Designing a minibinder against a polymerase nucleotidyl transferase domain

The site on this target, a polymerase nucleotidyl transferase domain-containing protein from the Terrabacteria group, poses a mixed chemical problem. Leucines, a proline and a tryptophan lie among acidic and basic side chains, so a binder must cover nonpolar surface while accommodating the charges beside it.

Target sequence: MIEEIRRFMRRVGVVHAIFFGSRQRGDNRPHSDLNLVLLDERFAGQKLGRLLPELQEAWKIDLHLELLPSSPEEFEEMQEWNTLAREAAESGLHIDIQEDTNEECDR

Starting binder, a helical design of 82 residues: SEEERRRRLSRLLRALFSTLYLYVEAYVHDPGEVSLEDVLEFMEDYLEYIREHGEIGEEEIERIKERVKELVEELIRRLRRQ

The two are predicted to dock like this:
Amino acid sequence: MIEEIRRFMRRVGVVHAIFFGSRQRGDNRPHSDLNLVLLDERFAGQKLGRLLPELQEAWKIDLHLELLPSSPEEFEEMQEWNTLAREAAESGLHIDIQEDTNEECDR
Amino acid sequence: SEEERRRRLSRLLRALFSTLYLYVEAYVHDPGEVSLEDVLEFMEDYLEYIREHGEIGEEEIERIKERVKELVEELIRRLRRQ
Repeated sequence: MIEEIRRFMRRVGVVHAIFFGSRQRGDNRPHSDLNLVLLDERFAGQKLGRLLPELQEAWKIDLHLELLPSSPEEFEEMQEWNTLAREAAESGLHIDIQEDTNEECDR
Repeated sequence: SEEERRRRLSRLLRALFSTLYLYVEAYVHDPGEVSLEDVLEFMEDYLEYIREHGEIGEEEIERIKERVKELVEELIRRLRRQ
């Protein structure tokens, strides 16, 4: 599962995510959602309704993705009123990857 | 194929409803942080993506828009009772 999340992060160009919820803890029901925060400064000020469907289309697994794209600053603010954001911040697994450098495609 | 189109649409709609739940929850409990206008803007922008990229006819998208609005109203009522 972590490797699939990393592949998704590379497809969308995000280097920091938080995997959280029952599937991250391992006490999930078989069809429960995968909960993921994507953190990137480039999400600041973007209209979520235009951003979210494009990100969702990059998810290739036959499993429902609960996706929360946010800037780091907006994510900190969100924790004060959003219980999912607070859960992610308090108990989530942070996933970091290297930025995509186009190593496969440069030549 | 029509089956692949419907599966893709289903995935997009499930993601829409999941995030709508969060927006409506925030609006009901913290309207100073998330306004009803924020909820409606998210909904309309997402539905516009589906109209433009969902390989969907005008009659079907209009039915979906109406259904989504009904669900938002129902979510507001449900969450206010909590």

All structures and binding outcomes here are computational estimates, and none has been measured. Each variant is built from and compared with the working design, the best one so far. Changes always refer to binder residues.

1. Leu12, in the binder's first helix, packs against target Pro53 and Glu57. Would the Leu12Arg variant bind more weakly than the working design, or more strongly? Prediction: much more weakly, so Leu12 stays. Arg12 forms a salt bridge with Glu57, but binder Arg8 and Tyr49 lose their bonds to that glutamate. The arginine seems to displace existing partners while giving up nonpolar packing on Pro53.

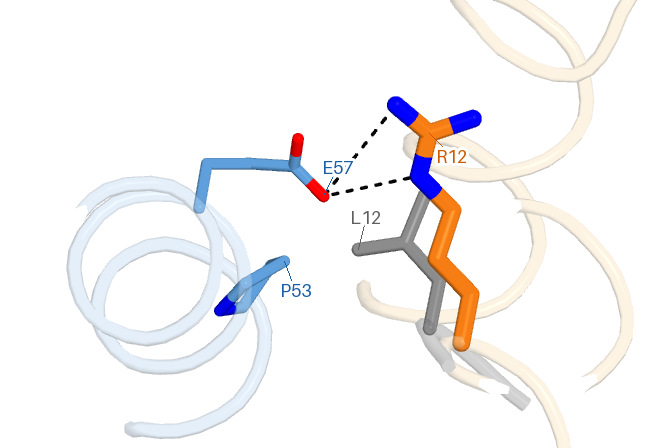
Leu12Arg beside target Pro53 and Glu57, with the old side chain gray, the new one orange and target residues blue. Only one of the repeated predictions is pictured each time, with dashes for its possible hydrogen bonds; the discussion ignores those that don't recur across predictions.

2. Ser18, in the first helix, hydrogen-bonds to target Glu66. Does Ser18His reduce affinity? Prediction: yes, affinity seems to decrease, and the change is dropped. His18 keeps the bond and adds packing on Glu66, while binder Glu33 loses touch with target Trp81. The local contacts do not explain the decline.

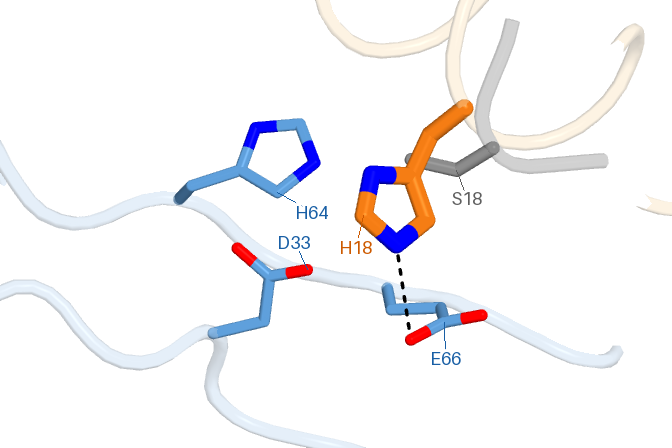
Ser18His near target Asp33, His64 and Glu66.

3. In the second helix, Tyr46 rests on target Leu52 and Pro53, while Tyr49 touches target Pro53, Glu54 and Glu57, hydrogen-bonding to the last. Does Tyr46His with Tyr49Thr improve binding, or is it a liability? Prediction: it is a major liability, and both tyrosines stay. His46 keeps the old contacts and adds target Gly49, but Thr49 reaches only Pro53. Binder His53 gains a bond to Glu54, and binder Leu12 leaves Glu57. Smaller side chains probably cover this helix less well, though neither change is isolated.

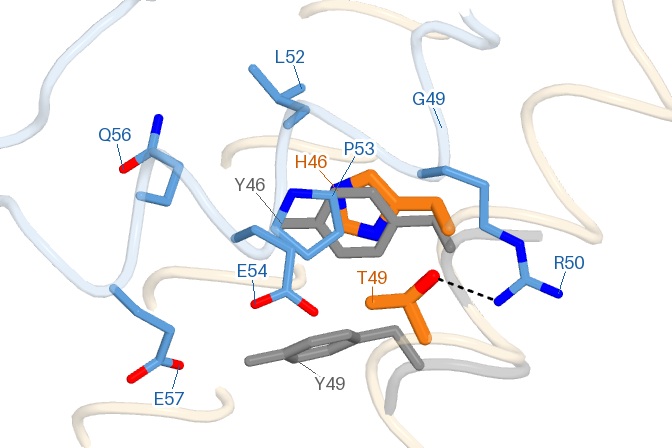
Tyr46His and Tyr49Thr near target Leu52, Pro53, Glu54 and Glu57.

4. Asp30, in the loop after the first helix, touches target Trp81. In what direction, if any, would Asp30His move binding? Prediction: upward, and this becomes the working design. His30 packs on Trp81 and hydrogen-bonds to its backbone. That bond is not seen in later models, so the lasting benefit may be that a ring suits tryptophan better than a carboxylate does.

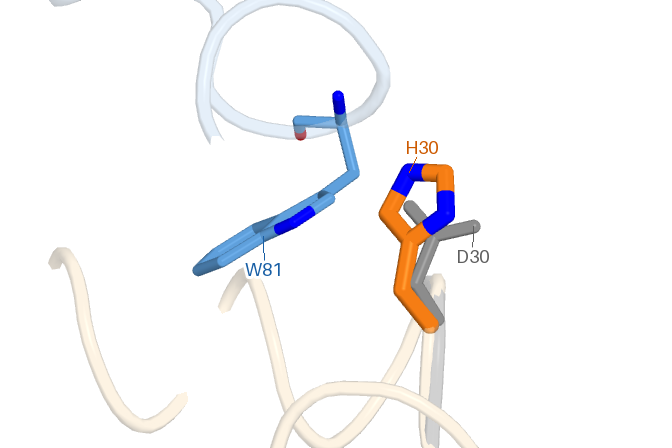
Asp30His beside target Trp81.

5. Ala26 in the first helix and Glu33 in the loop both contact target Trp81. How do Ala26Gly and Glu33Lys together affect binding? Prediction: favourably, and both are carried forward. Gly26 only grazes Trp81, while Lys33 packs on it and forms a salt bridge with target Glu80. Binder Tyr23 also reaches Trp81, and binder Ser18 bonds to target His64. Reversing the charge near Glu80 plausibly helps, but the two contributions cannot be separated.

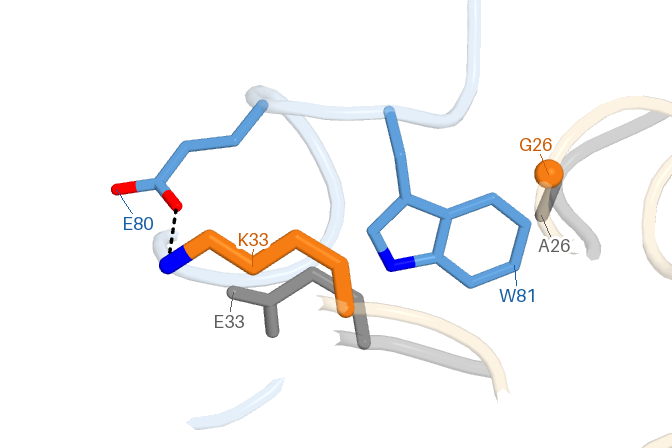
Ala26Gly and Glu33Lys near target Glu80 and Trp81.

6. Ser18 now hydrogen-bonds to target His64 and Glu66, and Leu22, a turn further on, packs against target Leu84. Would Ser18Asp with Leu22Ala bind more weakly, or more strongly? Prediction: more strongly, and both join the working design. Asp18 bonds to His64 and touches Glu66, while Ala22 just brushes target Trp81 and Asn82. The contacts do not account for the gain, since Leu84 packing is lost and Asp18 sits near the like charges of target Asp33 and Glu66.

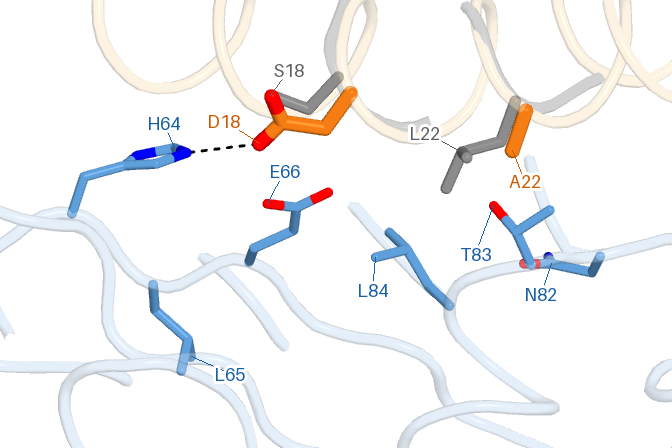
Ser18Asp and Leu22Ala near target His64, Glu66, Asn82 and Leu84.

7. Tyr46 now covers target Gly49, Leu52 and Pro53. Does Tyr46Val reduce affinity? Prediction: yes, affinity seems to fall sharply, so Tyr46 stays. Val46 touches Gly49 and Pro53 but misses Leu52. Valine is nonpolar, yet probably too short to replace the broad ring, and its branched shape is less suited to a helix.

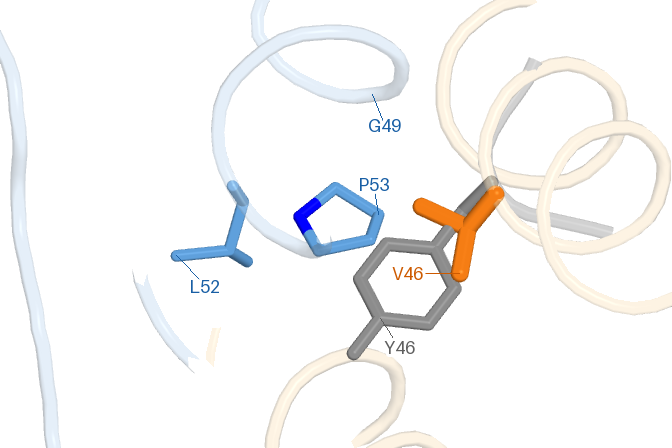
Tyr46Val beside target Gly49, Leu52 and Pro53.

8. Arg81, in the third helix, has no lasting target contact, whereas Tyr46 lies on the target's Leu52 patch. Does Arg81Ala with Tyr46Val improve binding, or is it a liability? Prediction: it is a serious liability and is discarded. Ala81 makes no lasting contact either, and both Val46 and binder Thr19 miss Leu52. The valine alone is probably enough to explain this.

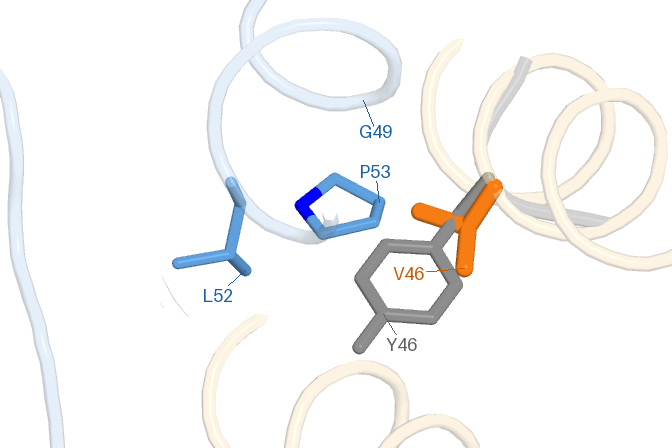
Tyr46Val with target Gly49, Leu52 and Pro53.

9. Gly26 lies at the fringe of target Trp81. In what direction, if any, would Gly26Asp move binding? Prediction: downward, so Gly26 stays. Asp26 packs on Trp81 and hydrogen-bonds to target Asn82, but binder Lys33 switches its salt bridge from target Glu80 to Glu77, and binder Tyr46 loses target Gly49. A larger, charged group here may unsettle the neighbouring contacts.

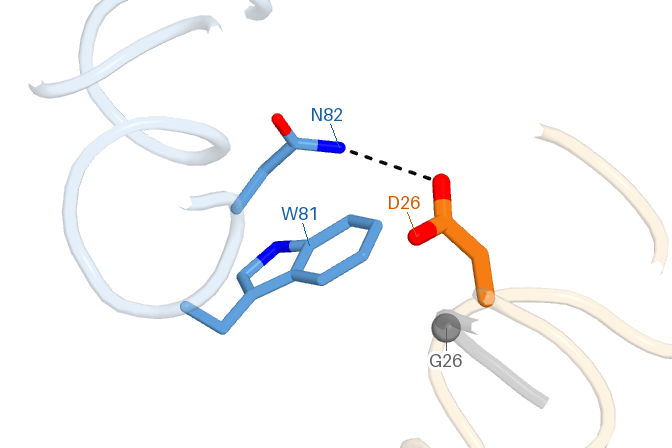
Gly26Asp beside target Trp81 and Asn82.

10. Arg11, in the first helix, has no lasting target contact, and Ala22 skims target Trp81 and Asn82. How do Arg11Lys and Ala22Gln together affect binding? Prediction: binding is essentially unaltered, and neither is kept. Lys11 brushes target Asp62, and Gln22 packs on target Leu84. Reaching Leu84 appears to add little.

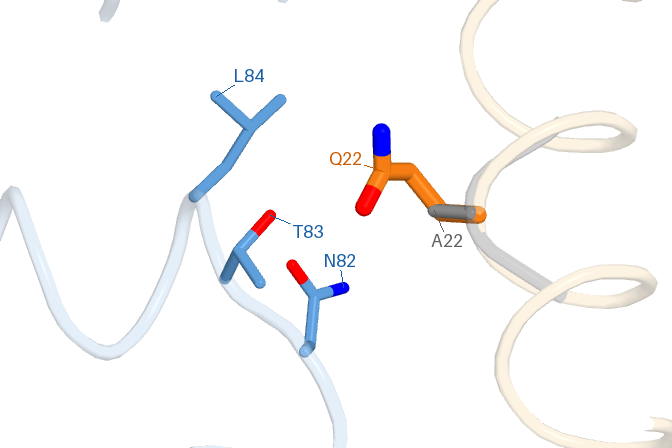
Ala22Gln near target Asn82, Thr83 and Leu84.

11. Ala22 makes only glancing contact near target Trp81, while Tyr46 spans target Gly49, Leu52 and Pro53. Would Ala22Gln with Tyr46Val bind more weakly, or more strongly? Prediction: far more weakly, and the pair is dropped. Gln22 reaches target Leu84, but Val46 and binder Thr19 are both off Leu52. The new packing apparently cannot make up for the missing ring.

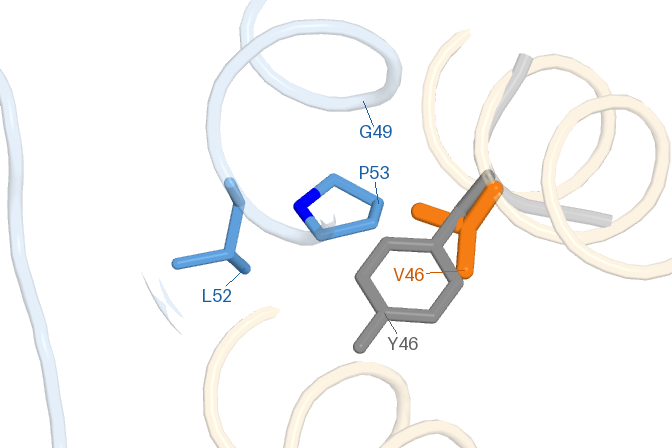
Tyr46Val near target Gly49, Leu52 and Pro53.

12. Arg11 has no regular partner on the target, and Tyr46 packs around target Leu52. Does Arg11Lys with Tyr46Val reduce affinity? Prediction: yes, affinity seems to drop steeply, so neither is kept. Lys11 hydrogen-bonds to the backbone of target Gln56 and Trp59. However, Val46 and binder Thr19 lose Leu52, and binder Leu12 loses target Glu57. Again the valine is the likely cause.

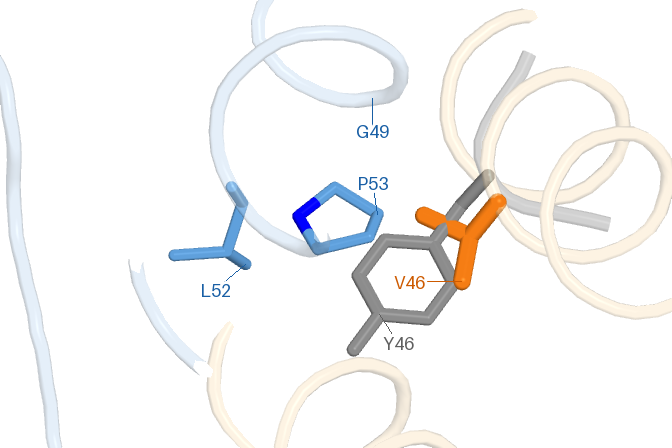
Tyr46Val alongside target Gly49, Leu52 and Pro53.

13. Ala15, in the first helix, touches target Gln56, and Asp45, in the second, touches target Gly49 and Arg50. Does Ala15Glu with Asp45Arg improve binding, or is it a liability? Prediction: it is a severe liability and is discarded. The variant has no reliably modelled binding position, so its contacts are unknown. Arg45 might repel Arg50, or Glu15 might crowd Gln56.

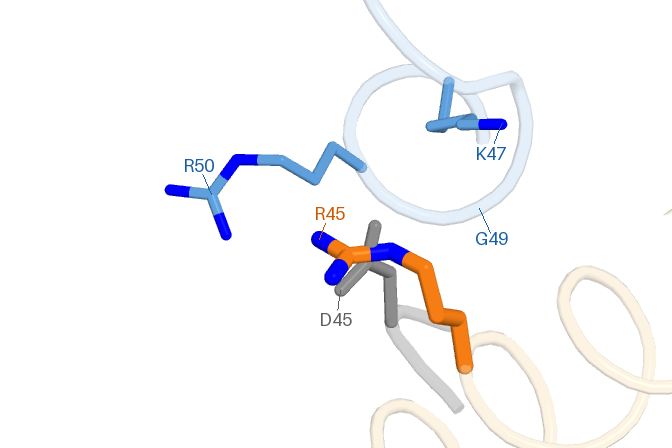
Asp45Arg near target Lys47, Gly49 and Arg50.

14. Ala15 sits against target Gln56, and Tyr23, in the same helix, packs on target Leu48 and Trp81. In what direction, if any, would Ala15Tyr with Tyr23Leu move binding? Prediction: downward, and neither is kept. Tyr15 reaches target Gln56, His64 and Leu65, but Leu23 holds no lasting contact. Binder Tyr46 gains a bond to Gln56, while binder Leu12, Asp18 and Lys33 each lose some packing. The bulky Tyr15 may shift the binder, though the loss of Tyr23 could contribute.

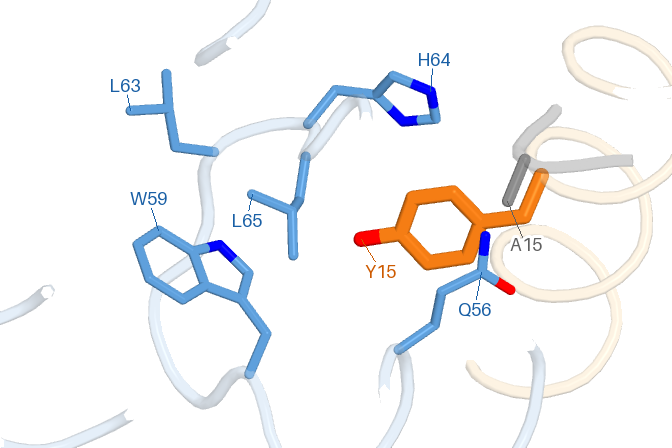
Ala15Tyr near target Gln56, Trp59, His64 and Leu65.

15. Asp18 bonds to target His64 beside target Glu66, and Tyr23 bridges target Leu48 and Trp81. How do Asp18Glu and Tyr23Leu together affect binding? Prediction: the effect is neutral, and the working design stands. Glu18 keeps the His64 bond and its acidic neighbours, while Leu23 retains only Trp81. Unless these changes offset each other, Leu23 is tolerable, which points to Tyr15 as the trouble in the previous variant.

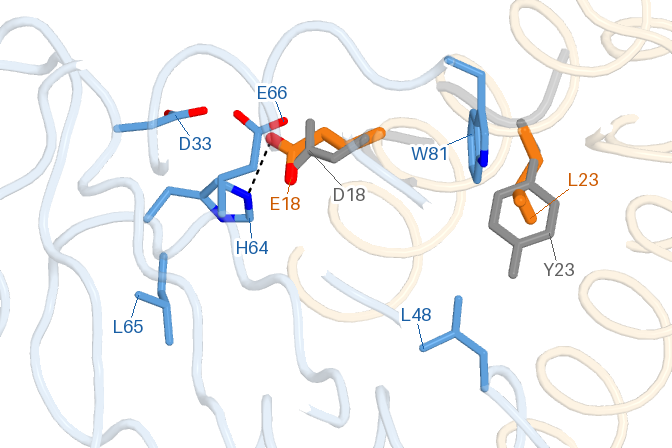
Asp18Glu and Tyr23Leu near target Asp33, Leu48, His64, Glu66 and Trp81.

16. Arg8, early in the first helix, forms a salt bridge with target Glu57. Would Arg8Asn bind more weakly, or more strongly? Prediction: probably neither, so Arg8 stays. Asn8 hydrogen-bonds to Glu57, suggesting that a neutral donor serves about as well as a charge.

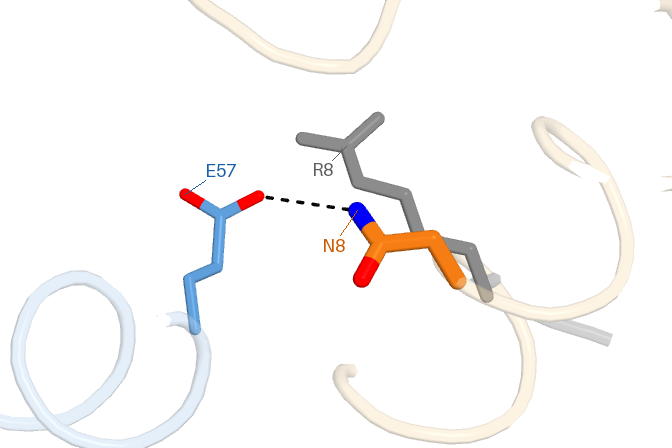
Arg8Asn beside target Glu57.

17. Arg14, in the first helix, forms a salt bridge with target Asp33 and packs on target His64, while His30 rests on target Trp81. Does Arg14Tyr with His30Met reduce affinity? Prediction: yes, affinity seems to decrease, and both are dropped. Tyr14 hydrogen-bonds to Asp33, and Met30 still touches Trp81. Binder Asp18 loses its His64 bond, and binder Lys33 loses packing on target Glu80. Removing a positive charge from an acidic cluster may matter, but Met30 could share the responsibility.

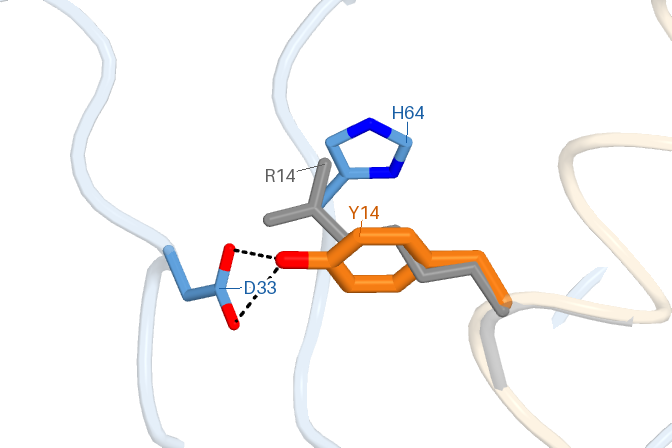
Arg14Tyr beside target Asp33 and His64.

18. Ile61, in the third helix, makes no lasting contact with the target. Does Ile61Met improve binding, or is it a liability? Prediction: neither, and Ile61 stays. Met61 is also away from the interface, which probably explains the neutral result.

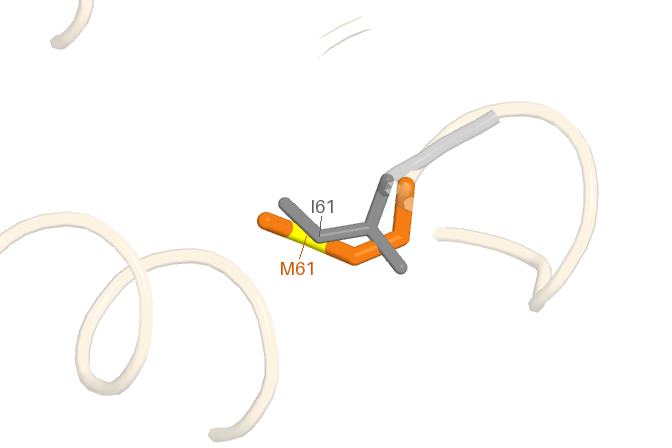
Ile61Met, with no target residue close enough to draw.

19. In the second helix, Glu41 forms a salt bridge with target Lys47, and Asp45 touches target Gly49 and Arg50. In what direction, if any, would Glu41Lys with Asp45Leu move binding? Prediction: steeply downward, and neither is kept. No dependable bound arrangement emerges, so new contacts cannot be assigned. Removing two acids and adding a lysine opposite a basic patch probably spoils the charge match.

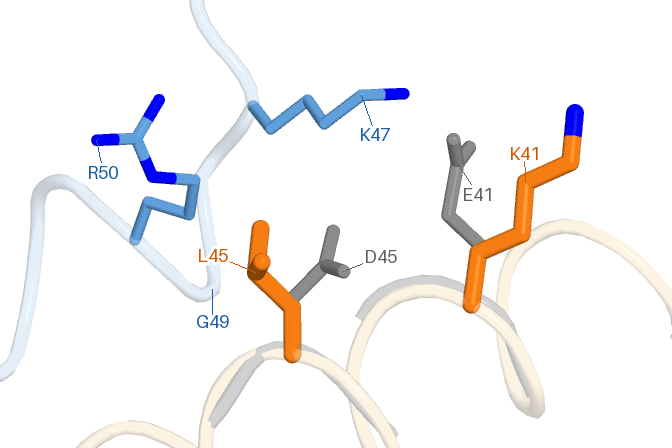
Glu41Lys and Asp45Leu near target Lys47, Gly49 and Arg50, with the variant laid onto the earlier design's pose.

The best design overall is variant 6, carrying Ser18Asp, Leu22Ala, Ala26Gly, Asp30His and Glu33Lys. Its interface is modelled with confidence, and it is predicted to bind far better than the start.

Final sequence: SEEERRRRLSRLLRALFDTLYAYVEGYVHHPGKVSLEDVLEFMEDYLEYIREHGEIGEEEIERIKERVKELVEELIRRLRRQ

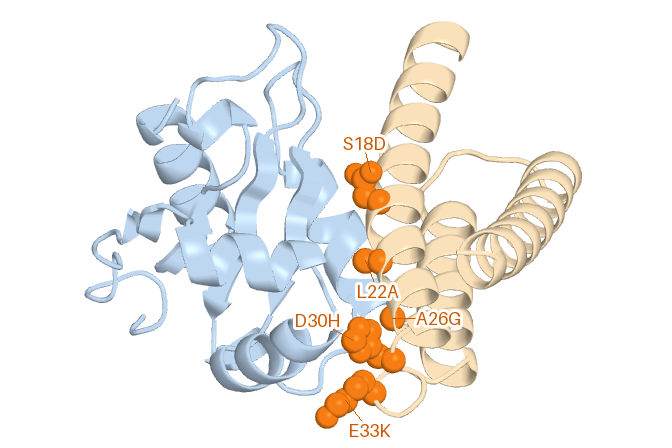
The final complex, with the target pale blue, the binder pale orange and side chains that differ from the start as orange spheres.

The predictions favour broad nonpolar cover for the target helix bearing Leu48, Gly49, Leu52 and Pro53. Binder Leu12 and Tyr46 have the clearest support, and Thr19, Phe42 and Tyr49 complete that surface. Around target Trp81, they favour histidine at binder position 30 and a small residue at 26, paired with a lysine at 33 that reaches target Glu80.

At the edges, the favoured binder places acidic Glu41 and Asp45 opposite target Lys47 and Arg50, Arg14 opposite target Asp33, and an acid at 18 bonded to target His64, although these preferences rest on paired changes. Binder position 8 accepts a charged or neutral hydrogen-bond donor, and positions 11, 22 and 61 appear tolerant. The predictions argue against arginine at 12, histidine at 18, aspartate at 26 and valine at 46, and less directly against bulk at 15 or loss of the acids at 41 and 45.